The target, a diamine N-acetyltransferase: MTQDTKLSLREVTASTVRTICRLEVMEHQKRFVAPNSVSIAQAYFCEEAWFRAIYHEDTPVGFLMLHEELEKGQYFLWRFMIDKEHQGKGYGKEALQLLVDRIKGMPNATGLTLSCVPSADGPEDFYKKLDFSFTGEIDVGEKVYRLDF

The starting nanobody: QVKLEESGGGLVQAGGSLRLSCAASERSLIFFSMAWFRQAPGAEREFVAVIREFGDITYYADSVKGRFTISRDNAKVTVYLQMNNLKREDTAVYFCAVSPIPSERRFLSGKGYWGQGTQVTVSS

A model of the two together, with the target as the first chain:
Amino acid sequence: MTQDTKLSLREVTASTVRTICRLEVMEHQKRFVAPNSVSIAQAYFCEEAWFRAIYHEDTPVGFLMLHEELEKGQYFLWRFMIDKEHQGKGYGKEALQLLVDRIKGMPNATGLTLSCVPSADGPEDFYKKLDFSFTGEIDVGEKVYRLDF
Amino acid sequence: QVKLEESGGGLVQAGGSLRLSCAASERSLIFFSMAWFRQAPGAEREFVAVIREFGDITYYADSVKGRFTISRDNAKVTVYLQMNNLKREDTAVYFCAVSPIPSERRFLSGKGYWGQGTQVTVSS
């Protein structure tokens, strides 16, 4: 049943933005993801950016952002974070599944791409467990991973 | 319109040093990755170095590791390339570039903003 998930992806609004900006990862994770305030500021200056807050029921638990090139069918996971107080509950997996379902309905969509710096304490294993595969490409120092639809 | 202006190029003897600068016209560019590329005569443009928009994370092409250092000054909206122990093969026009996504493909596809370039010539 699609309604089994309690997660939703919601627009950030004037009334929610301060709360979303206060979400933060654990200290050791901060080198892998920008603060949400930085991400939202980047989106203001980037027409291809698309971002949402991740809610569990009515509680904000995370944030994600895409770079979308609709005509080329290129979708890049630019930012993805779950608040430190809400990690370890499967929310990251569920949110990414919701995101993938949305992208499958988007123009020319064939997959979702991301990149990450190789690191023992980085997010590589998380993405591999979600069926992202290393493409063999190193792009300006980051390993490029892809999930094909 | 966004403008990137490189400076600091010139003629230098092998083993010498140069520092390139690239000033951006828009303060908003401090939120994007900044990079240096170069193009030797008769060659395609190639990646040199990138500095990320946060955390001062840097990456270098293998040919310049240990000799070149990229840095940025957000107050001046400027990226720098310190080039030490220059070799003849470093002779090229050096371009600075800015992109929301730090991807070589996105820079080269024309999705980023580019400067006009500055010539570096390394002599014997």

Numbering is sequential along each chain, not by an antibody scheme. In the starting model, the binder's CDR1 lay against the target helix carrying Ala41, Gln42 and Phe45. CDR2 reached target Ala34, Arg79, Val140 and Glu142, while CDR3 covered the target's aromatic His67, Phe76 and Trp78, with the acidic Glu69 and Asp139 also in reach. All structures and outcomes here were computed, not measured. Each design was made from, and compared with, the best so far, which I call the template.

Mutating tyrosine 59 to histidine and serine 103 to lysine presumably made the binder inferior to the template. Tyr59 had rested on target Val140 and Gly141, and Ser103 had hydrogen-bonded to target Asp139. The variant could not be placed reliably, so losing either contact is only a possible explanation.

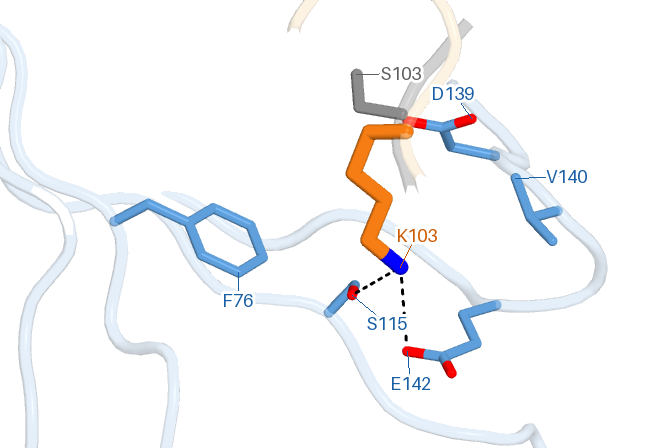
Serine 103 to lysine near target Asp139, Val140 and Glu142, with the old side chain gray, the new one orange and target residues blue. Here and below, any dashes link polar atoms that lie close in one sampled model; the text goes by what most predictions agree on, which may be fewer bonds.

Carrying proline 102 to aspartate and lysine 111 to tyrosine, the binder was predicted to interact far more weakly than the template. Pro102 had only grazed target Asp139 and Val140, as Lys111 had target Glu69. A new carboxylate near Asp139 might be repelled, but no trustworthy pose emerged to check this.

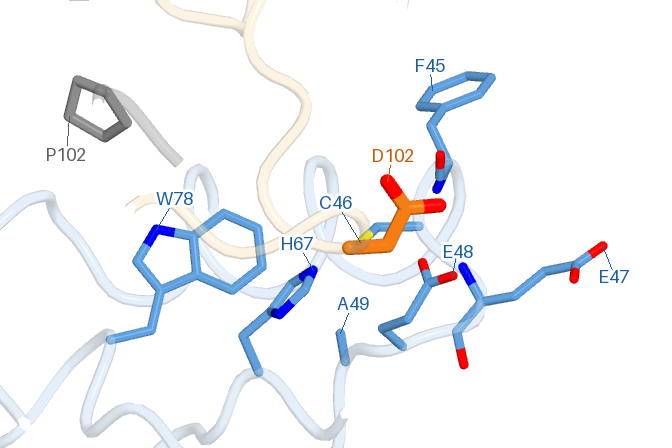
Proline 102 to aspartate, with the variant laid onto the template's pose and target Phe45, Glu48, His67 and Trp78 drawn.

With proline 102 to serine and glutamate 104 to methionine, estimated affinity was close to the template's. Ser102 merely brushed target Val140. Met104 removed a negative charge near target Asp139 and kept the hydrogen bond to it, which runs through the backbone and needs no particular side chain.

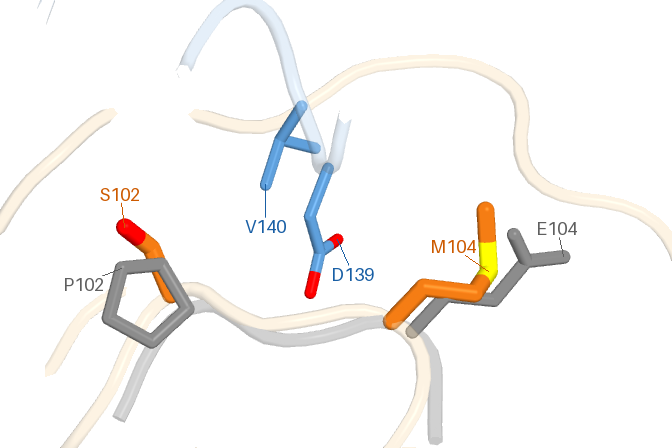
Proline 102 to serine and glutamate 104 to methionine, beside target Asp139 and Val140.

According to the model, phenylalanine 54 to tyrosine with isoleucine 101 to threonine decreased binding. Phe54 had leaned on target Val33 and Ala34, and Ile101 on target His67, Phe76 and Trp78. A smaller, polar threonine may cover those rings poorly, though the pose was uncertain and the tyrosine could also be responsible.

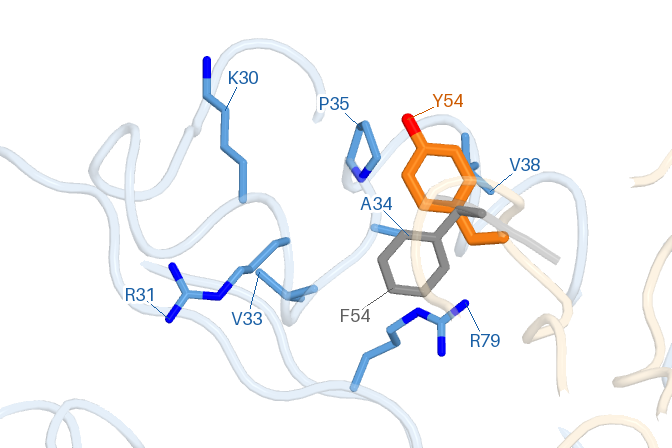
Phenylalanine 54 to tyrosine, among target Arg31, Val33, Ala34 and Pro35.

The design with phenylalanine 32 to leucine and isoleucine 101 to aspartate was expected to bind more weakly than the template. Binder Phe32 had packed against target Phe45, and Ile101 against the aromatic patch. Burying a charge there is probably costly, but this design also lacked a dependable pose.

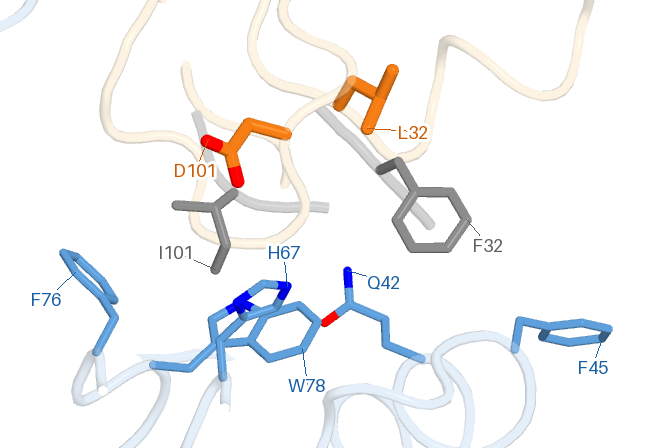
Phenylalanine 32 to leucine and isoleucine 101 to aspartate, with target Phe45, His67, Phe76 and Trp78.

Mutating glutamate 53 to serine and glutamate 104 to histidine left predicted binding on par with the template. Glu53's hydrogen bond to target Gln42 and salt bridge with target Arg79 gave way to a faint contact with Gln42. His104 kept the backbone bond to target Asp139 and also lay against it, perhaps offsetting the loss.

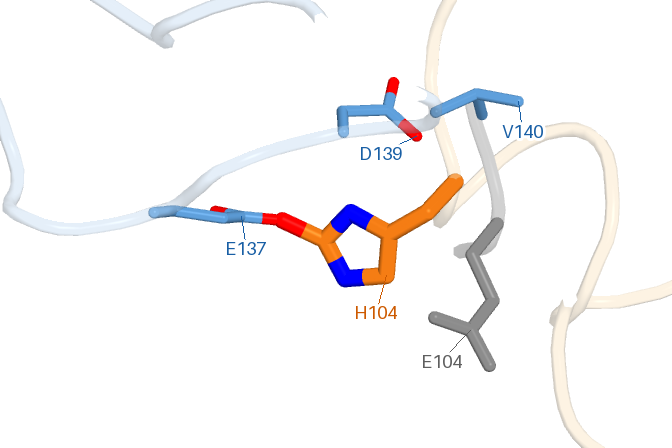
Glutamate 104 to histidine, near target Glu137, Asp139 and Val140.

Carrying glutamate 104 to leucine alone, the binder formed a modelled interaction that about matched the template's. The backbone bond to target Asp139 survived and the like-charge pairing disappeared, suggesting that the repulsion had cost little here. The starting nanobody remained the template.

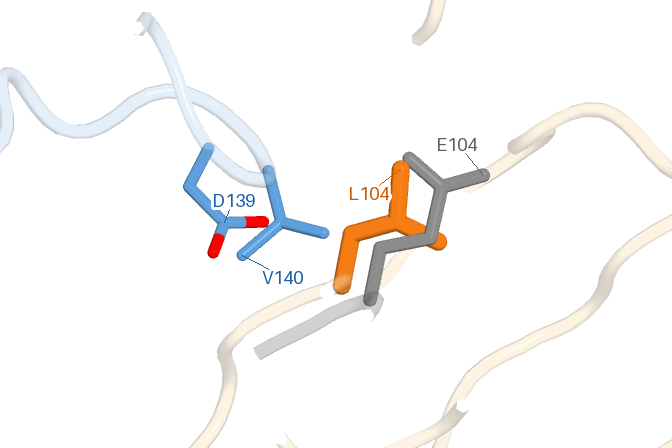
Glutamate 104 to leucine, beside target Asp139 and Val140.

The affinity of the phenylalanine 31 to tyrosine variant was estimated to be close to the template's. Tyr31 retained the contact with target Ala41 and the backbone hydrogen bond to target Gln42. It lost the packing against target Phe45, with no evident penalty.

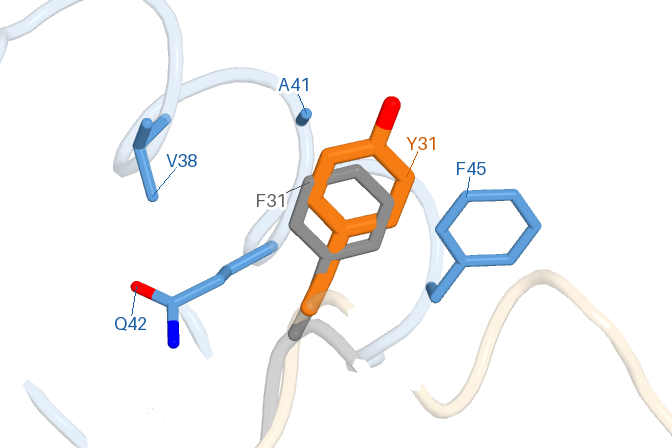
Phenylalanine 31 to tyrosine, with target Val38, Ala41, Gln42 and Phe45.

In the model, phenylalanine 31 to leucine with proline 100 to leucine increased binding, and this design became the template. Leu31 kept target Gln42 and Phe45 but let go of Ala41, while Leu100 met target Cys46 and Trp78 just as proline had. The contacts do not explain the gain. Leucine may simply fit better at one or both positions.

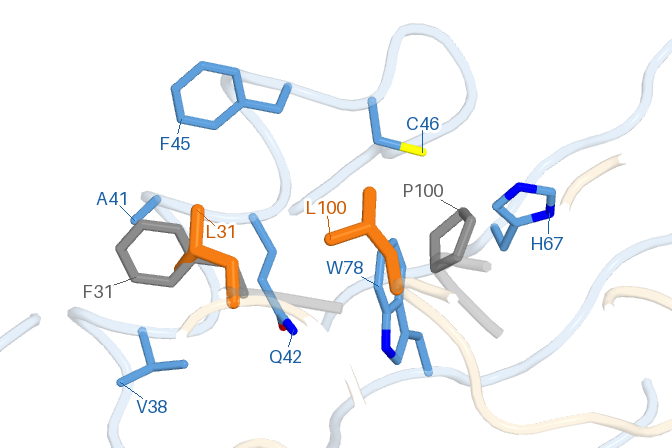
Phenylalanine 31 to leucine and proline 100 to leucine, with target Gln42, Phe45, Cys46 and Trp78.

The arginine 106 to methionine variant was expected to bind more strongly than the template, and replaced it. Arg106 had hydrogen-bonded to and packed against target His67, and formed a salt bridge with target Glu69. Met106 kept only the packing, but binder Arg105 took over the bridge. Binder Tyr59 also gained target Val117 and Glu142, while Ser103 lost its bond to target Asp139. Plausibly, a nonpolar side chain suited the histidine ring once a neighbour supplied the charge.

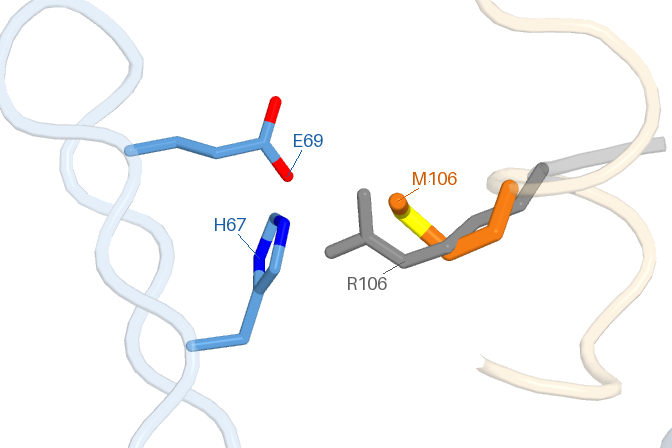
Arginine 106 to methionine, beside target His67 and Glu69.

Together, serine 28 to methionine, glutamate 53 to leucine and phenylalanine 54 to leucine made the binder superior in predicted binding, and all three were carried forward. Met28 reached target Phe45, where serine had no stable contact in the template. Leu53 traded the polar bonds to target Gln42 and Arg79 for packing against Val38. Leu54 kept target Arg31, Val33 and Ala34 but lost target Phe32. Nearby, binder Arg52 gained a hydrogen bond to the backbone of target Val140. Added hydrophobic contact may have helped, but no single mutation can be credited.

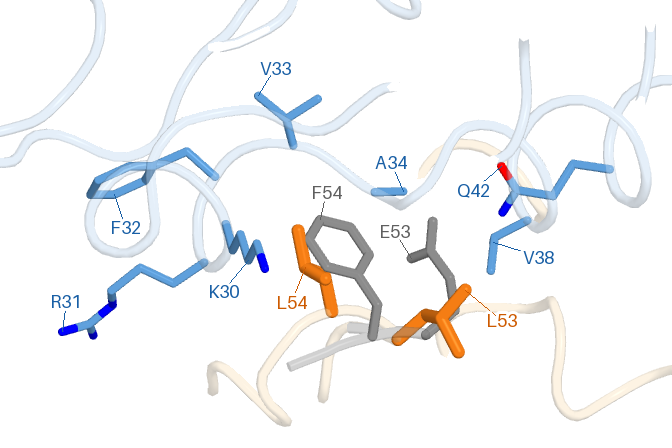
Glutamate 53 to leucine and phenylalanine 54 to leucine, with target Arg31, Val33, Ala34, Val38 and Gln42.

With leucine 31 to methionine and lysine 111 to glutamine, the computed interaction was weaker than the template's. In the template, Leu31 lay against target Ala41 and Phe45, and Lys111 formed a salt bridge with target Glu48. Met31 shifted to target Val38 and Gln42, keeping its backbone bond, and the neutral Gln111 lost the bridge. Either change could account for the decline.

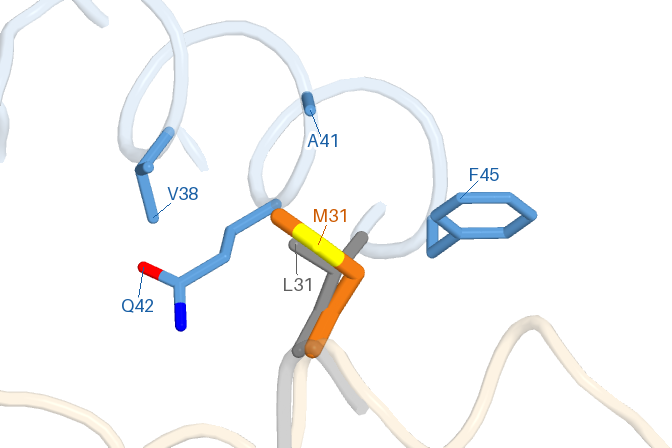
Leucine 31 to methionine, with target Val38, Ala41, Gln42 and Phe45.

For arginine 52 to leucine with isoleucine 101 to phenylalanine, estimated affinity was far lower than the template's. Leu52 gave up both the salt bridge with target Glu142 and the hydrogen bond to target Val140. Phe101 still met the aromatic patch, but binder Leu100 came away from target Cys46 and Trp78, possibly displaced by the larger ring.

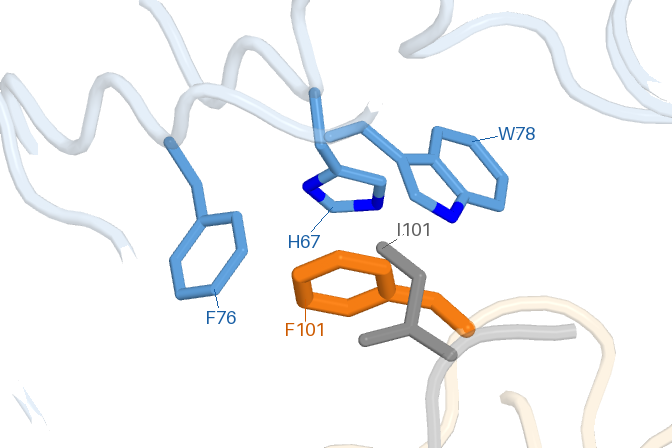
Isoleucine 101 to phenylalanine, with target His67, Phe76 and Trp78.

According to the model, proline 102 to leucine decreased binding. Leucine packed against target Val140 and Glu142, which proline had hardly reached, and binder Ser103 regained its bond to target Asp139. However, binder Arg52 lost its hydrogen bond to Val140 and its packing against Glu142, and Leu100 lost target Cys46. The extra bulk, or the loss of proline's rigidity, may have disturbed more valuable contacts.

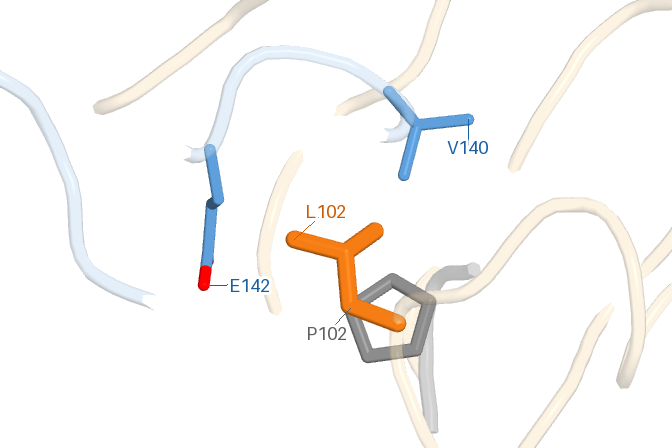
Proline 102 to leucine, beside target Val140 and Glu142.

The design with leucine 53 to glutamate and glutamate 104 to leucine was expected to bind more strongly than the template, and both mutations were kept. Glu53 left target Val38 and recovered its bonds to target Gln42 and Arg79, though binder Arg52 lost its bond to target Val140. Leu104 held the backbone bond to target Asp139 without the like charge. Leu104 alone had been neutral earlier, and Glu53 had seemed dispensable, so the benefit may depend on their pairing or on the surrounding mutations.

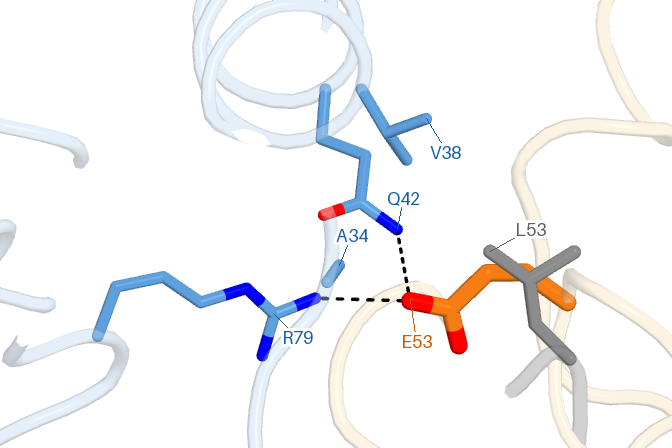
Leucine 53 to glutamate, with target Ala34, Val38, Gln42 and Arg79.

That design was the best overall, with a confidently modelled interface and predicted binding far better than the start's. It differed from the start by Met28, Leu31, Leu54, Leu100, Leu104 and Met106.

Its sequence: QVKLEESGGGLVQAGGSLRLSCAASERMLILFSMAWFRQAPGAEREFVAVIRELGDITYYADSVKGRFTISRDNAKVTVYLQMNNLKREDTAVYFCAVSLIPSLRMFLSGKGYWGQGTQVTVSS

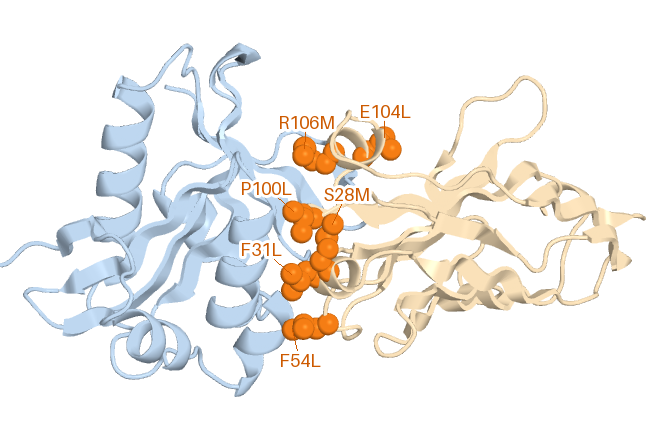
The whole final complex, with the target pale blue, the binder pale orange and side chains that differ from the start as orange spheres.

For this target, the predictions favored aliphatic binder side chains against the target's rings: Met28, Leu31 and Leu100 around Phe45, Ile101 on His67, Phe76 and Trp78, and Met106 on His67. Binder Leu54 met target Pro35, while Phe47, Val50 and Tyr59 covered target Val140. The favored design placed charges opposite partners, pairing binder Arg52, Glu53, Arg105 and Lys111 with target Glu142, Arg79, Glu69 and Glu48, respectively. Binder position 104 bonded through its backbone and accepted several uncharged side chains.

The clearest thing to avoid was leucine at binder position 102. The predictions also disfavored designs with aspartate there, with a polar or bulky aromatic residue at 101, or without Arg52, Tyr59 or Lys111, although each of those changes came with a second mutation that may share the blame.